# Editing an antibody Fv against a Dyadobacter response regulator receiver domain-containing protein

The target is a response regulator receiver domain-containing protein from Dyadobacter, possibly just one domain of it.

Target sequence: MNNNILLIDDDPDDHEIFEFALGLAYPTATCEHSYNCQDAAEKIKKRLFPLPENIFLDFNMPMMELPKCLFAIHEALGVDHADIVILTGFAKADLPNFNAFGVVKVISKPSTIELLAEEIQDVVGYKARA

Starting Fv, numbered sequentially along each chain: VH: DVQLQESGPSLVKPSQTLSLTCSVTGDSIKYWNLSWIRKFPGNRLEYMGYVDSDDDTFYNPSLKSRISITRDTSKNQYYLDLNSVTTEDTATYYCANITKPYWGQGTLVTVSA VL: DIVLTQSPATLSVTPGNSVSLSCRASQSVDEALHWYQQKSHESPRLLIKYAKIRLSGIPSRFRGRGRGTRFRLSINSVETEDFGMYFCQQLLQNPNTFGGGTKLEIK

Computed backbone of the complex, before any changes:
Amino acid sequence: MNNNILLIDDDPDDHEIFEFALGLAYPTATCEHSYNCQDAAEKIKKRLFPLPENIFLDFNMPMMELPKCLFAIHEALGVDHADIVILTGFAKADLPNFNAFGVVKVISKPSTIELLAEEIQDVVGYKARA
Amino acid sequence: DVQLQESGPSLVKPSQTLSLTCSVTGDSIKYWNLSWIRKFPGNRLEYMGYVDSDDDTFYNPSLKSRISITRDTSKNQYYLDLNSVTTEDTATYYCANITKPYWGQGTLVTVSA
Amino acid sequence: DIVLTQSPATLSVTPGNSVSLSCRASQSVDEALHWYQQKSHESPRLLIKYAKIRLSGIPSRFRGRGRGTRFRLSINSVETEDFGMYFCQQLLQNPNTFGGGTKLEIK
């Protein structure tokens, strides 16, 4: 089973941490990296990599810009679907409502790589059971 | 093929609690956002609220004191409770994942003495 | 709450002709606006997501456009299966709200 993942995060260190956690959770998964939503949307639109099944979005920018990011992702996906997971240092209660934008989970960034790997494994590994 | 099916009483008396179940087959609801929406006679739609994958809820302020939305992931079901109903609550009730999207076929609930 | 006003309330059309349905929001919803079709005794069917993105299986005669407070759904060369109710829904703010609908009927 292909586990195609896109990480959107403006901090290079977060990409390294995520890759290490992903390697613990799913060593065979592929992860594409973008530093901002416009780069991510362009990559998706051009189909520069296999379409992600999951998009992890770490958005520490002003909260009013997050809907614009989510819209750009949906426009680039077109008829295709990806589950969107928000990674954030903010409390979920402080975030705008994203439920109508296809966000399936909001994860408060864990303090350890092992905890992050557990969150990734839980969300990526098992989405559908009859 | 994912299916949503609403179930519950078709007739409820005023002042009672309307209780509906949404049963989901073909996918796990673990990471779903599930909305309840109702359509009144005359084709007006009202968004009632949702429950998300963290069991956090939002309820339309017009219903907040009367509405409860819950789920049981082990049964793959969602539940709607609407307290203290009146004849103005007569409507067709839908459960829906509006982002996938998936809609149930709807169930008509009549509130009448 | 964000109020969505749909017009006209009823639109009578001969099959083969084209129509445009309007949805106006009381404040900007950016592009967070969906269009649904609902036929008698059926659930709403999502046609257009985020103002202009047509869902899989929706005929190309359906086209959404708009941003901010003004949105339109166009149906080029209306077919007999297109008759029914059409609703817009905004998804930017809770509570999400629906428009009052436009009934598309045969002339």

All structures and binding outcomes here are computed predictions, and none comes from an experiment.

## Round 1: light-chain K49→L

Light-chain K49→L is predicted to be very harmful. In the starting design, which is our template, this framework lysine hydrogen-bonds to the backbone of G78 in a target loop. Leucine has no side-chain donor, and the variant cannot be placed on the target with confidence. The lysine probably helps anchor that loop, so the template keeps it.

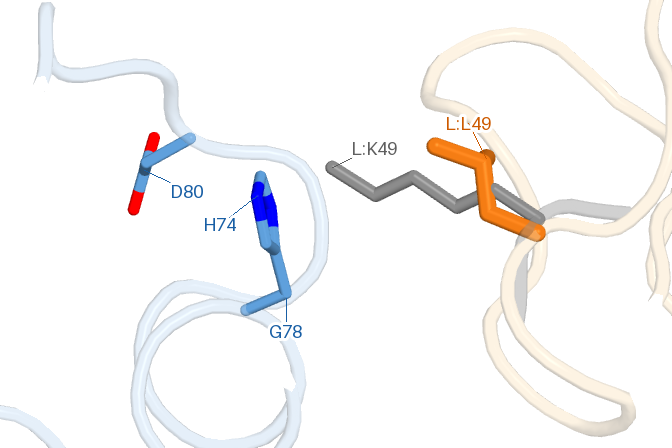
Light-chain K49→L laid onto the template's pose near target H74, G78 and D80, with the old side chain gray, the new one orange and target residues blue. These views use one predicted model apiece and draw its polar contacts as dashes; the text goes by what most predictions agree on, which may be fewer bonds.

## Round 2: light-chain N94→E

With light-chain N94→E, the Fv is predicted to bind more tightly. The asparagine, in CDR-L3, hydrogen-bonds to and packs against target N97, whereas the glutamate only grazes it. Elsewhere, light-chain A32 settles against target F101 and heavy-chain D54 against target K92, while heavy-chain Y50 loses its packing on target N99. The local contacts do not explain the gain, though these shifts may contribute. This variant becomes the template.

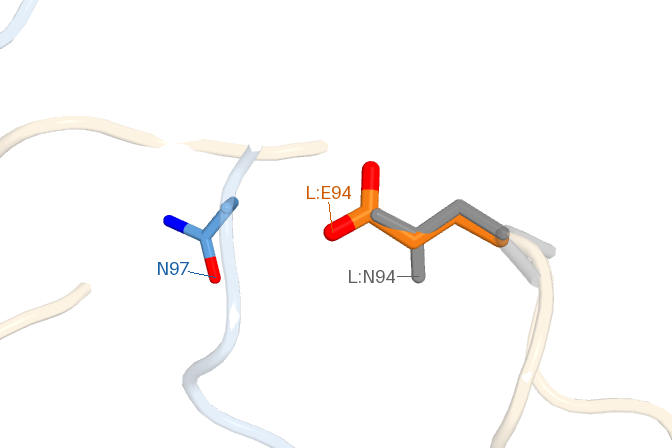
Light-chain N94→E beside target N97.

## Round 3: heavy-chain K100→R and light-chain E31→K

Heavy-chain K100→R with light-chain E31→K is predicted to be helpful. In CDR-H3, the lysine makes a salt bridge to target D83 but also sits near the like charge of target K127. The arginine leaves both and lies against target H81.

In CDR-L1, the new lysine keeps the glutamate's packing on target F71 and adds a salt bridge to E75 of the same helix. Both changes look electrostatically sensible, but we cannot divide the credit. Both go into the template.

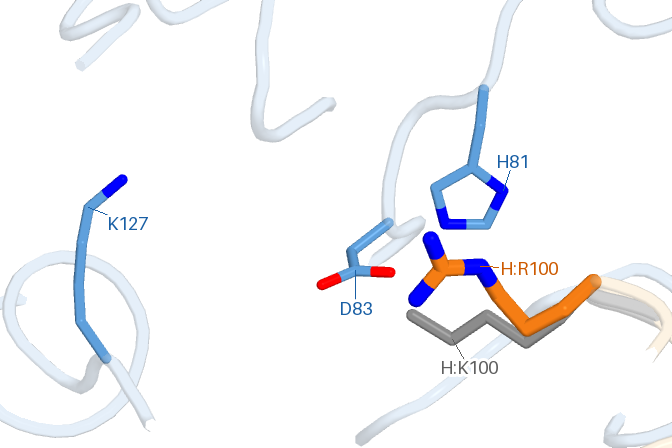
Heavy-chain K100→R with target H81, D83 and K127.

## Round 4: heavy-chain D56→Y and light-chain R54→S

The variant carrying heavy-chain D56→Y and light-chain R54→S is predicted to bind worse. The aspartate belongs to an acidic stretch of CDR-H2 that pairs with target K92. Tyrosine gives up that salt bridge and merely brushes target N97. Light-chain position 54 hardly reaches target V79 with either side chain, so the lost charge pair is the likelier cause. We keep the template.

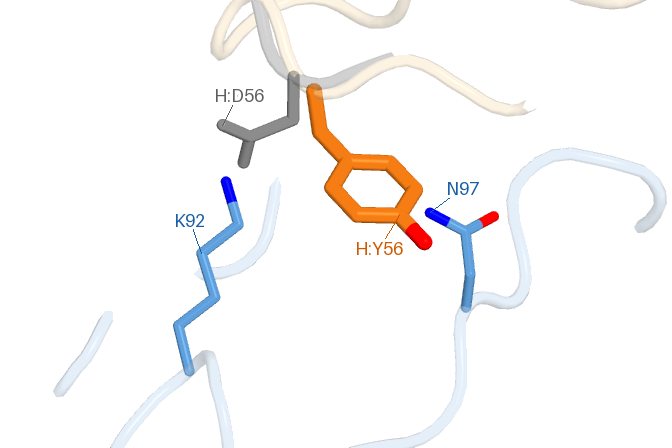
Heavy-chain D56→Y with target K92 and N97.

## Round 5: heavy-chain Y50→P, D54→S and T99→S, and light-chain K52→V

Together, heavy-chain Y50→P, D54→S and T99→S and light-chain K52→V are predicted to be strongly harmful. On the heavy chain, proline loses the tyrosine's hold on target N97, and S99 only skims target A100 and G102, where threonine packs. Removing heavy-chain D54 breaks its salt bridges to target K92 and K105, and neighboring D52 lets go of K92 as well.

On the light chain, valine cannot replace the lysine's salt bridge to target E75. The loss of charge pairing on both chains is a plausible cause, and proline may also strain the backbone, but no edit is isolated. None is kept.

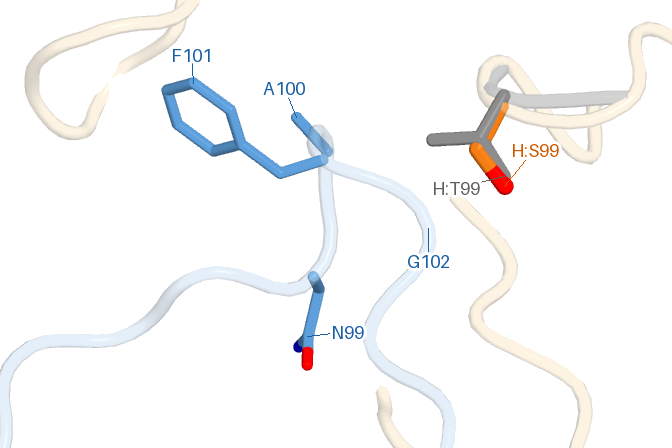
Heavy-chain T99→S with target N99, A100, F101 and G102.

## Round 6: heavy-chain Y31→G

Heavy-chain Y31→G on its own is predicted to bind more weakly. This CDR-H1 tyrosine lies across target V104, K105, D122, V123 and Y126 and hydrogen-bonds to D122. Glycine retains only glancing contact with V104 and Y126, and the adjacent heavy-chain K30 loses its salt bridge to target D122. In this template, nothing appears to make up for the vacated surface, and the tyrosine stays.

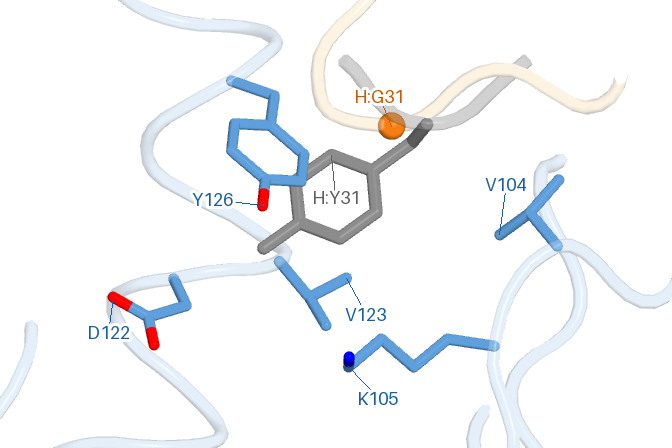
Heavy-chain Y31→G with target V104, K105, D122, V123 and Y126.

## Round 7: heavy-chain G26→Q and light-chain A32→F

Combining heavy-chain G26→Q with light-chain A32→F gives an Fv predicted to bind much worse. Heavy-chain position 26 makes no lasting target contact before or after. The light-chain phenylalanine keeps the alanine's contacts with target F71 and F101 and extends to P67.

Its neighbors, however, lose out: light-chain D30 comes off target F71, and light-chain K31 loses its salt bridge to target E75. The ring may be too bulky for this spot, although replacing the heavy-chain glycine could also disturb CDR-H1. The template is unchanged.

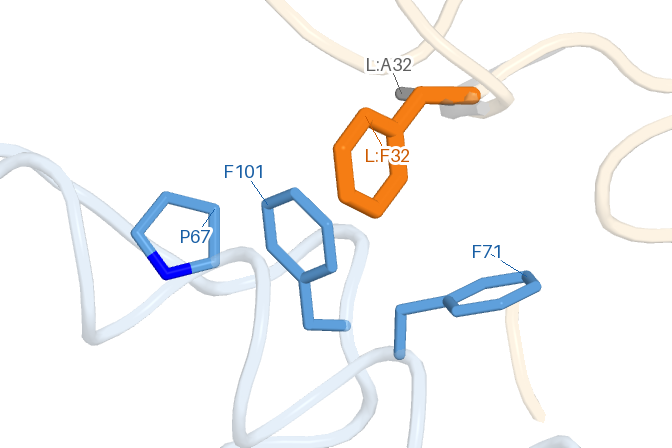
Light-chain A32→F with target P67, F71 and F101.

## Round 8: heavy-chain S53→N and light-chain K52→M

Heavy-chain S53→N plus light-chain K52→M is predicted to be harmful. The asparagine preserves the serine's hydrogen bond to the backbone of target V104. Methionine has roughly the reach of lysine but no charge, and it loses the salt bridge to target E75 without finding another partner. As in round 5, losing that pair accompanies a poorer prediction, which suggests the charge matters, though neither round tests it alone. Both edits are dropped.

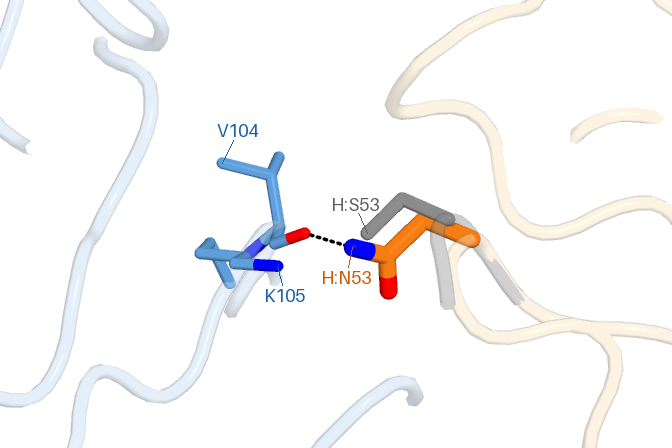
Heavy-chain S53→N with target V104 and K105.

## Round 9: heavy-chain S28→L, Y31→W and D52→Y, and light-chain Y50→S

With heavy-chain S28→L, Y31→W and D52→Y and light-chain Y50→S, the Fv is predicted to bind far more weakly. On the heavy chain, position 28 remains at the fringe of target Y126, and tryptophan covers most of the tyrosine's patch. Heavy-chain Y52 trades the salt bridge with target K92 for packing on N99, and heavy-chain D54 loses target K105.

The light-chain tyrosine nests against target F71, H74 and F101 and hydrogen-bonds to the A100 backbone, all of which serine gives up. New contacts around target N97 and N99 apparently cannot offset the lost aromatic packing and charge pairs. The template stands.

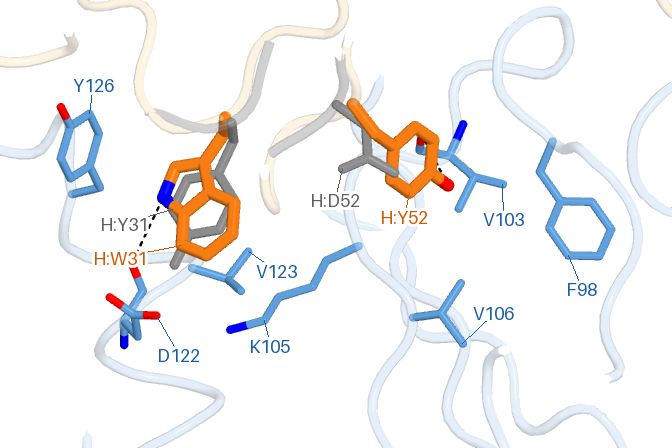
Heavy-chain Y31→W and D52→Y with target F98, V103, K105, V106, D122, V123 and Y126.

## Round 10: light-chain L91→W and E94→Y

Light-chain L91→W and E94→Y are predicted to be very harmful as a pair. Locally they look attractive: tryptophan packs on target A100 as leucine does, and tyrosine adds hydrogen bonds to target N97, N99 and the A100 backbone.

Yet heavy-chain T99 loses its packing on target A100, light-chain S56 leaves target V79, and light-chain K49 loses its bond to target G78. The larger rings in CDR-L3 may shift the whole Fv out of register. Neither is carried forward.

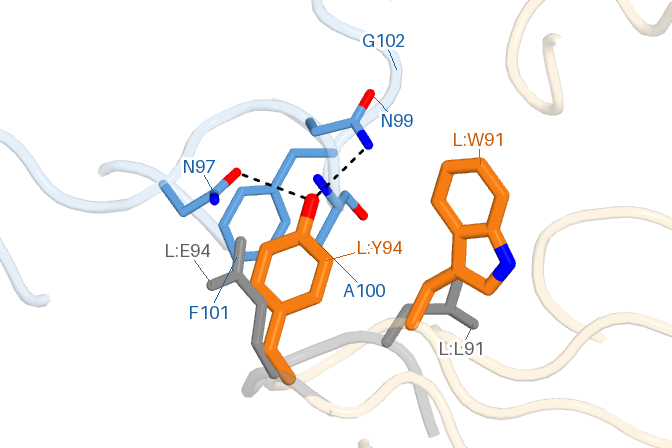
Light-chain E94→Y and L91→W with target N97, N99, A100, F101 and G102.

## Round 11: heavy-chain Y31→H, N33→H and R100→H, and light-chain I53→Y

The set of heavy-chain Y31→H, N33→H and R100→H with light-chain I53→Y is predicted to bind much worse. No reliable pose emerges, so we can read only the old contacts. Heavy-chain Y31 covers the patch around target D122, and heavy-chain R100 rests on target H81. Heavy-chain N33 hydrogen-bonds to target N99 and the V103 backbone, while light-chain I53 packs against target H74, E75 and G78. Any of these could be sensitive to a change of shape, and the template keeps them all.

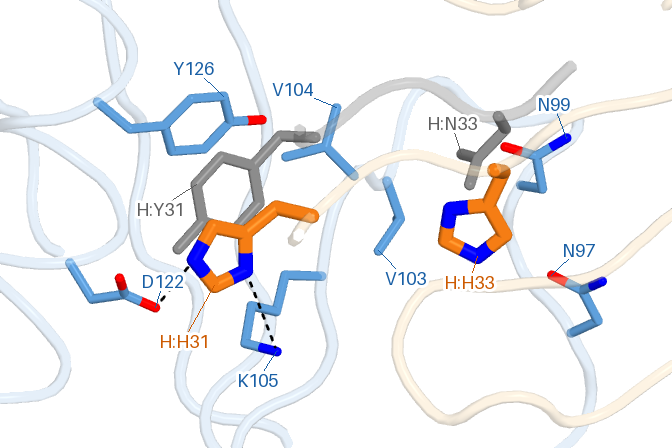
Heavy-chain Y31→H and N33→H with target N97, N99, V103, V104, K105, D122 and Y126.

## Round 12: heavy-chain S53→T

Heavy-chain S53→T is predicted to be harmless, with binding about level with the template. Threonine retains the hydroxyl and the hydrogen bond to the backbone of target V104, and its extra methyl group finds no new contact here. The template keeps serine.

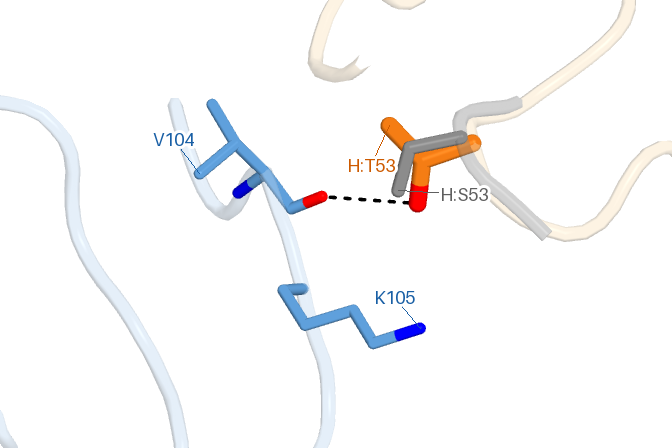
Heavy-chain S53→T with target V104 and K105.

## Round 13: heavy-chain Y31→G, S53→T and T99→A, and light-chain L91→I

Heavy-chain Y31→G, S53→T and T99→A with light-chain L91→I are predicted to bind better than the template. Glycine again vacates the tyrosine's patch, heavy-chain K30 again loses target D122, and alanine only skims target A100 and G102. This time, though, heavy-chain T53 packs on target V104 as well as bonding to it, and light-chain I91 reaches target F101 in addition to A100.

Heavy-chain R100 gains a hydrogen bond to target H81, and heavy-chain Y50 regains target N99. Light-chain Y50 switches its hydrogen bond from the target's A100 backbone to H74. Since Y31→G alone is predicted to be harmful and S53→T neutral, the gain must involve the other edits or the combination. Perhaps the smaller side chains let the Fv seat differently. All four enter the template.

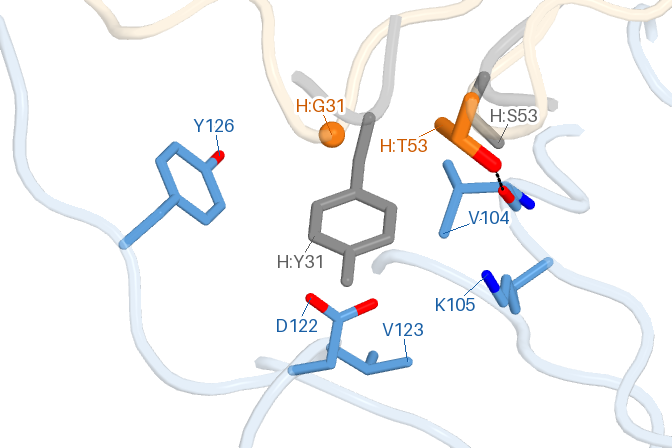
Heavy-chain Y31→G and S53→T with target V104, K105, D122, V123 and Y126.

## Round 14: heavy-chain S28→P and N33→H

Heavy-chain S28→P with N33→H is predicted to be severely harmful. The serine lies only at the edge of target Y126 and A128, whereas the asparagine packs on target N99 and hydrogen-bonds to the V103 backbone. As in round 11, which also contains N33→H, the model finds no convincing placement. Histidine may not fit where the compact amide does, although proline could also distort CDR-H1. We keep the template.

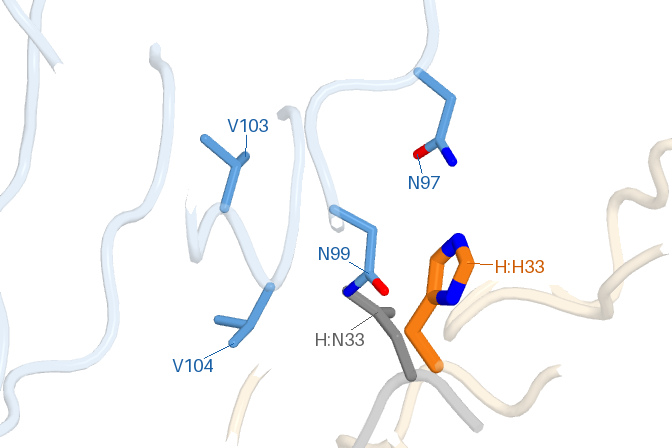
Heavy-chain N33→H with target N97, N99, V103 and V104.

## Round 15: heavy-chain Y50→S and light-chain A32→G

With heavy-chain Y50→S and light-chain A32→G, the Fv is predicted to bind more tightly. Serine abandons the tyrosine's hydrogen bond to target N97 and its packing on N97 and N99, and glycine loosens the contact with target F71. Light-chain I53 and S56 also lose packing on target E75 and V79, respectively.

In return, light-chain E94 now hydrogen-bonds to target N97, possibly using room the tyrosine leaves. The contacts explain the gain only in part, and neither edit is tested alone. Both join the template.

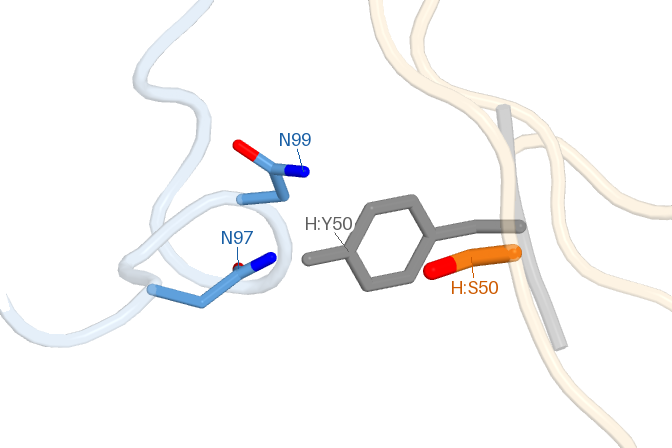
Heavy-chain Y50→S with target N97 and N99.

## The resulting design

The round 15 template is the best of the run, predicted to bind far better than the start and with a confidently modelled interface. It carries heavy-chain Y31→G, Y50→S, S53→T, T99→A and K100→R, and light-chain E31→K, A32→G, L91→I and N94→E.

Its sequence: VH: DVQLQESGPSLVKPSQTLSLTCSVTGDSIKGWNLSWIRKFPGNRLEYMGSVDTDDDTFYNPSLKSRISITRDTSKNQYYLDLNSVTTEDTATYYCANIARPYWGQGTLVTVSA VL: DIVLTQSPATLSVTPGNSVSLSCRASQSVDKGLHWYQQKSHESPRLLIKYAKIRLSGIPSRFRGRGRGTRFRLSINSVETEDFGMYFCQQILQEPNTFGGGTKLEIK

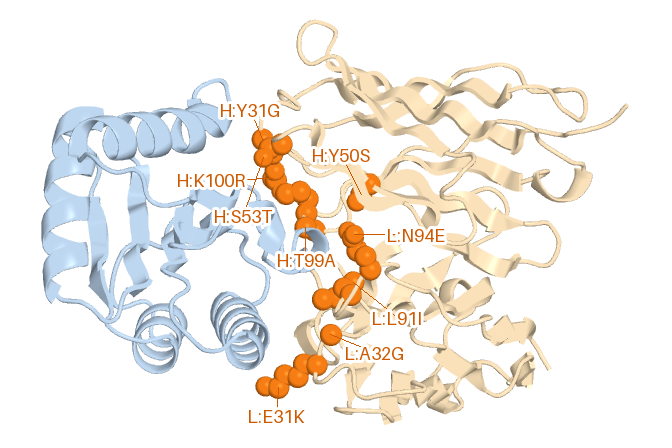
The whole final complex, with the target pale blue, the binder pale orange and side chains that differ from the start as orange spheres.

## What this target wants from a binder

The predictions favor complementary charge on either side of a compact hydrophobic center. Acidic heavy-chain D52, D54 and D56 meet target K92, with D54 also reaching K105, while basic light-chain K31 and K52 meet target E75. Between them, target F71, H74, A100 and F101 take an aromatic ring at light-chain Y50 and aliphatic side chains at light-chain I91 and L92 and heavy-chain I98.

They also favor well-placed hydrogen bonds to the target's loops: light-chain K49 to the G78 backbone, heavy-chain N33 to the N99 and V103 backbone, heavy-chain T53 to the V104 backbone, and light-chain E94 to N97. Heavy-chain R100 rests against target H81.

The predictions argue against removing those charges, replacing light-chain K49 with leucine, or putting large rings at heavy-chain 33 or light-chain 32, 91 and 94, though only the K49 edit is tested alone. Small residues at heavy-chain 31, 50 and 99 and light-chain 32 are favored in the combinations seen here, but heavy-chain Y31 should not simply be stripped by itself. On this surface, the overall fit appears to matter more than the contacts any one side chain adds.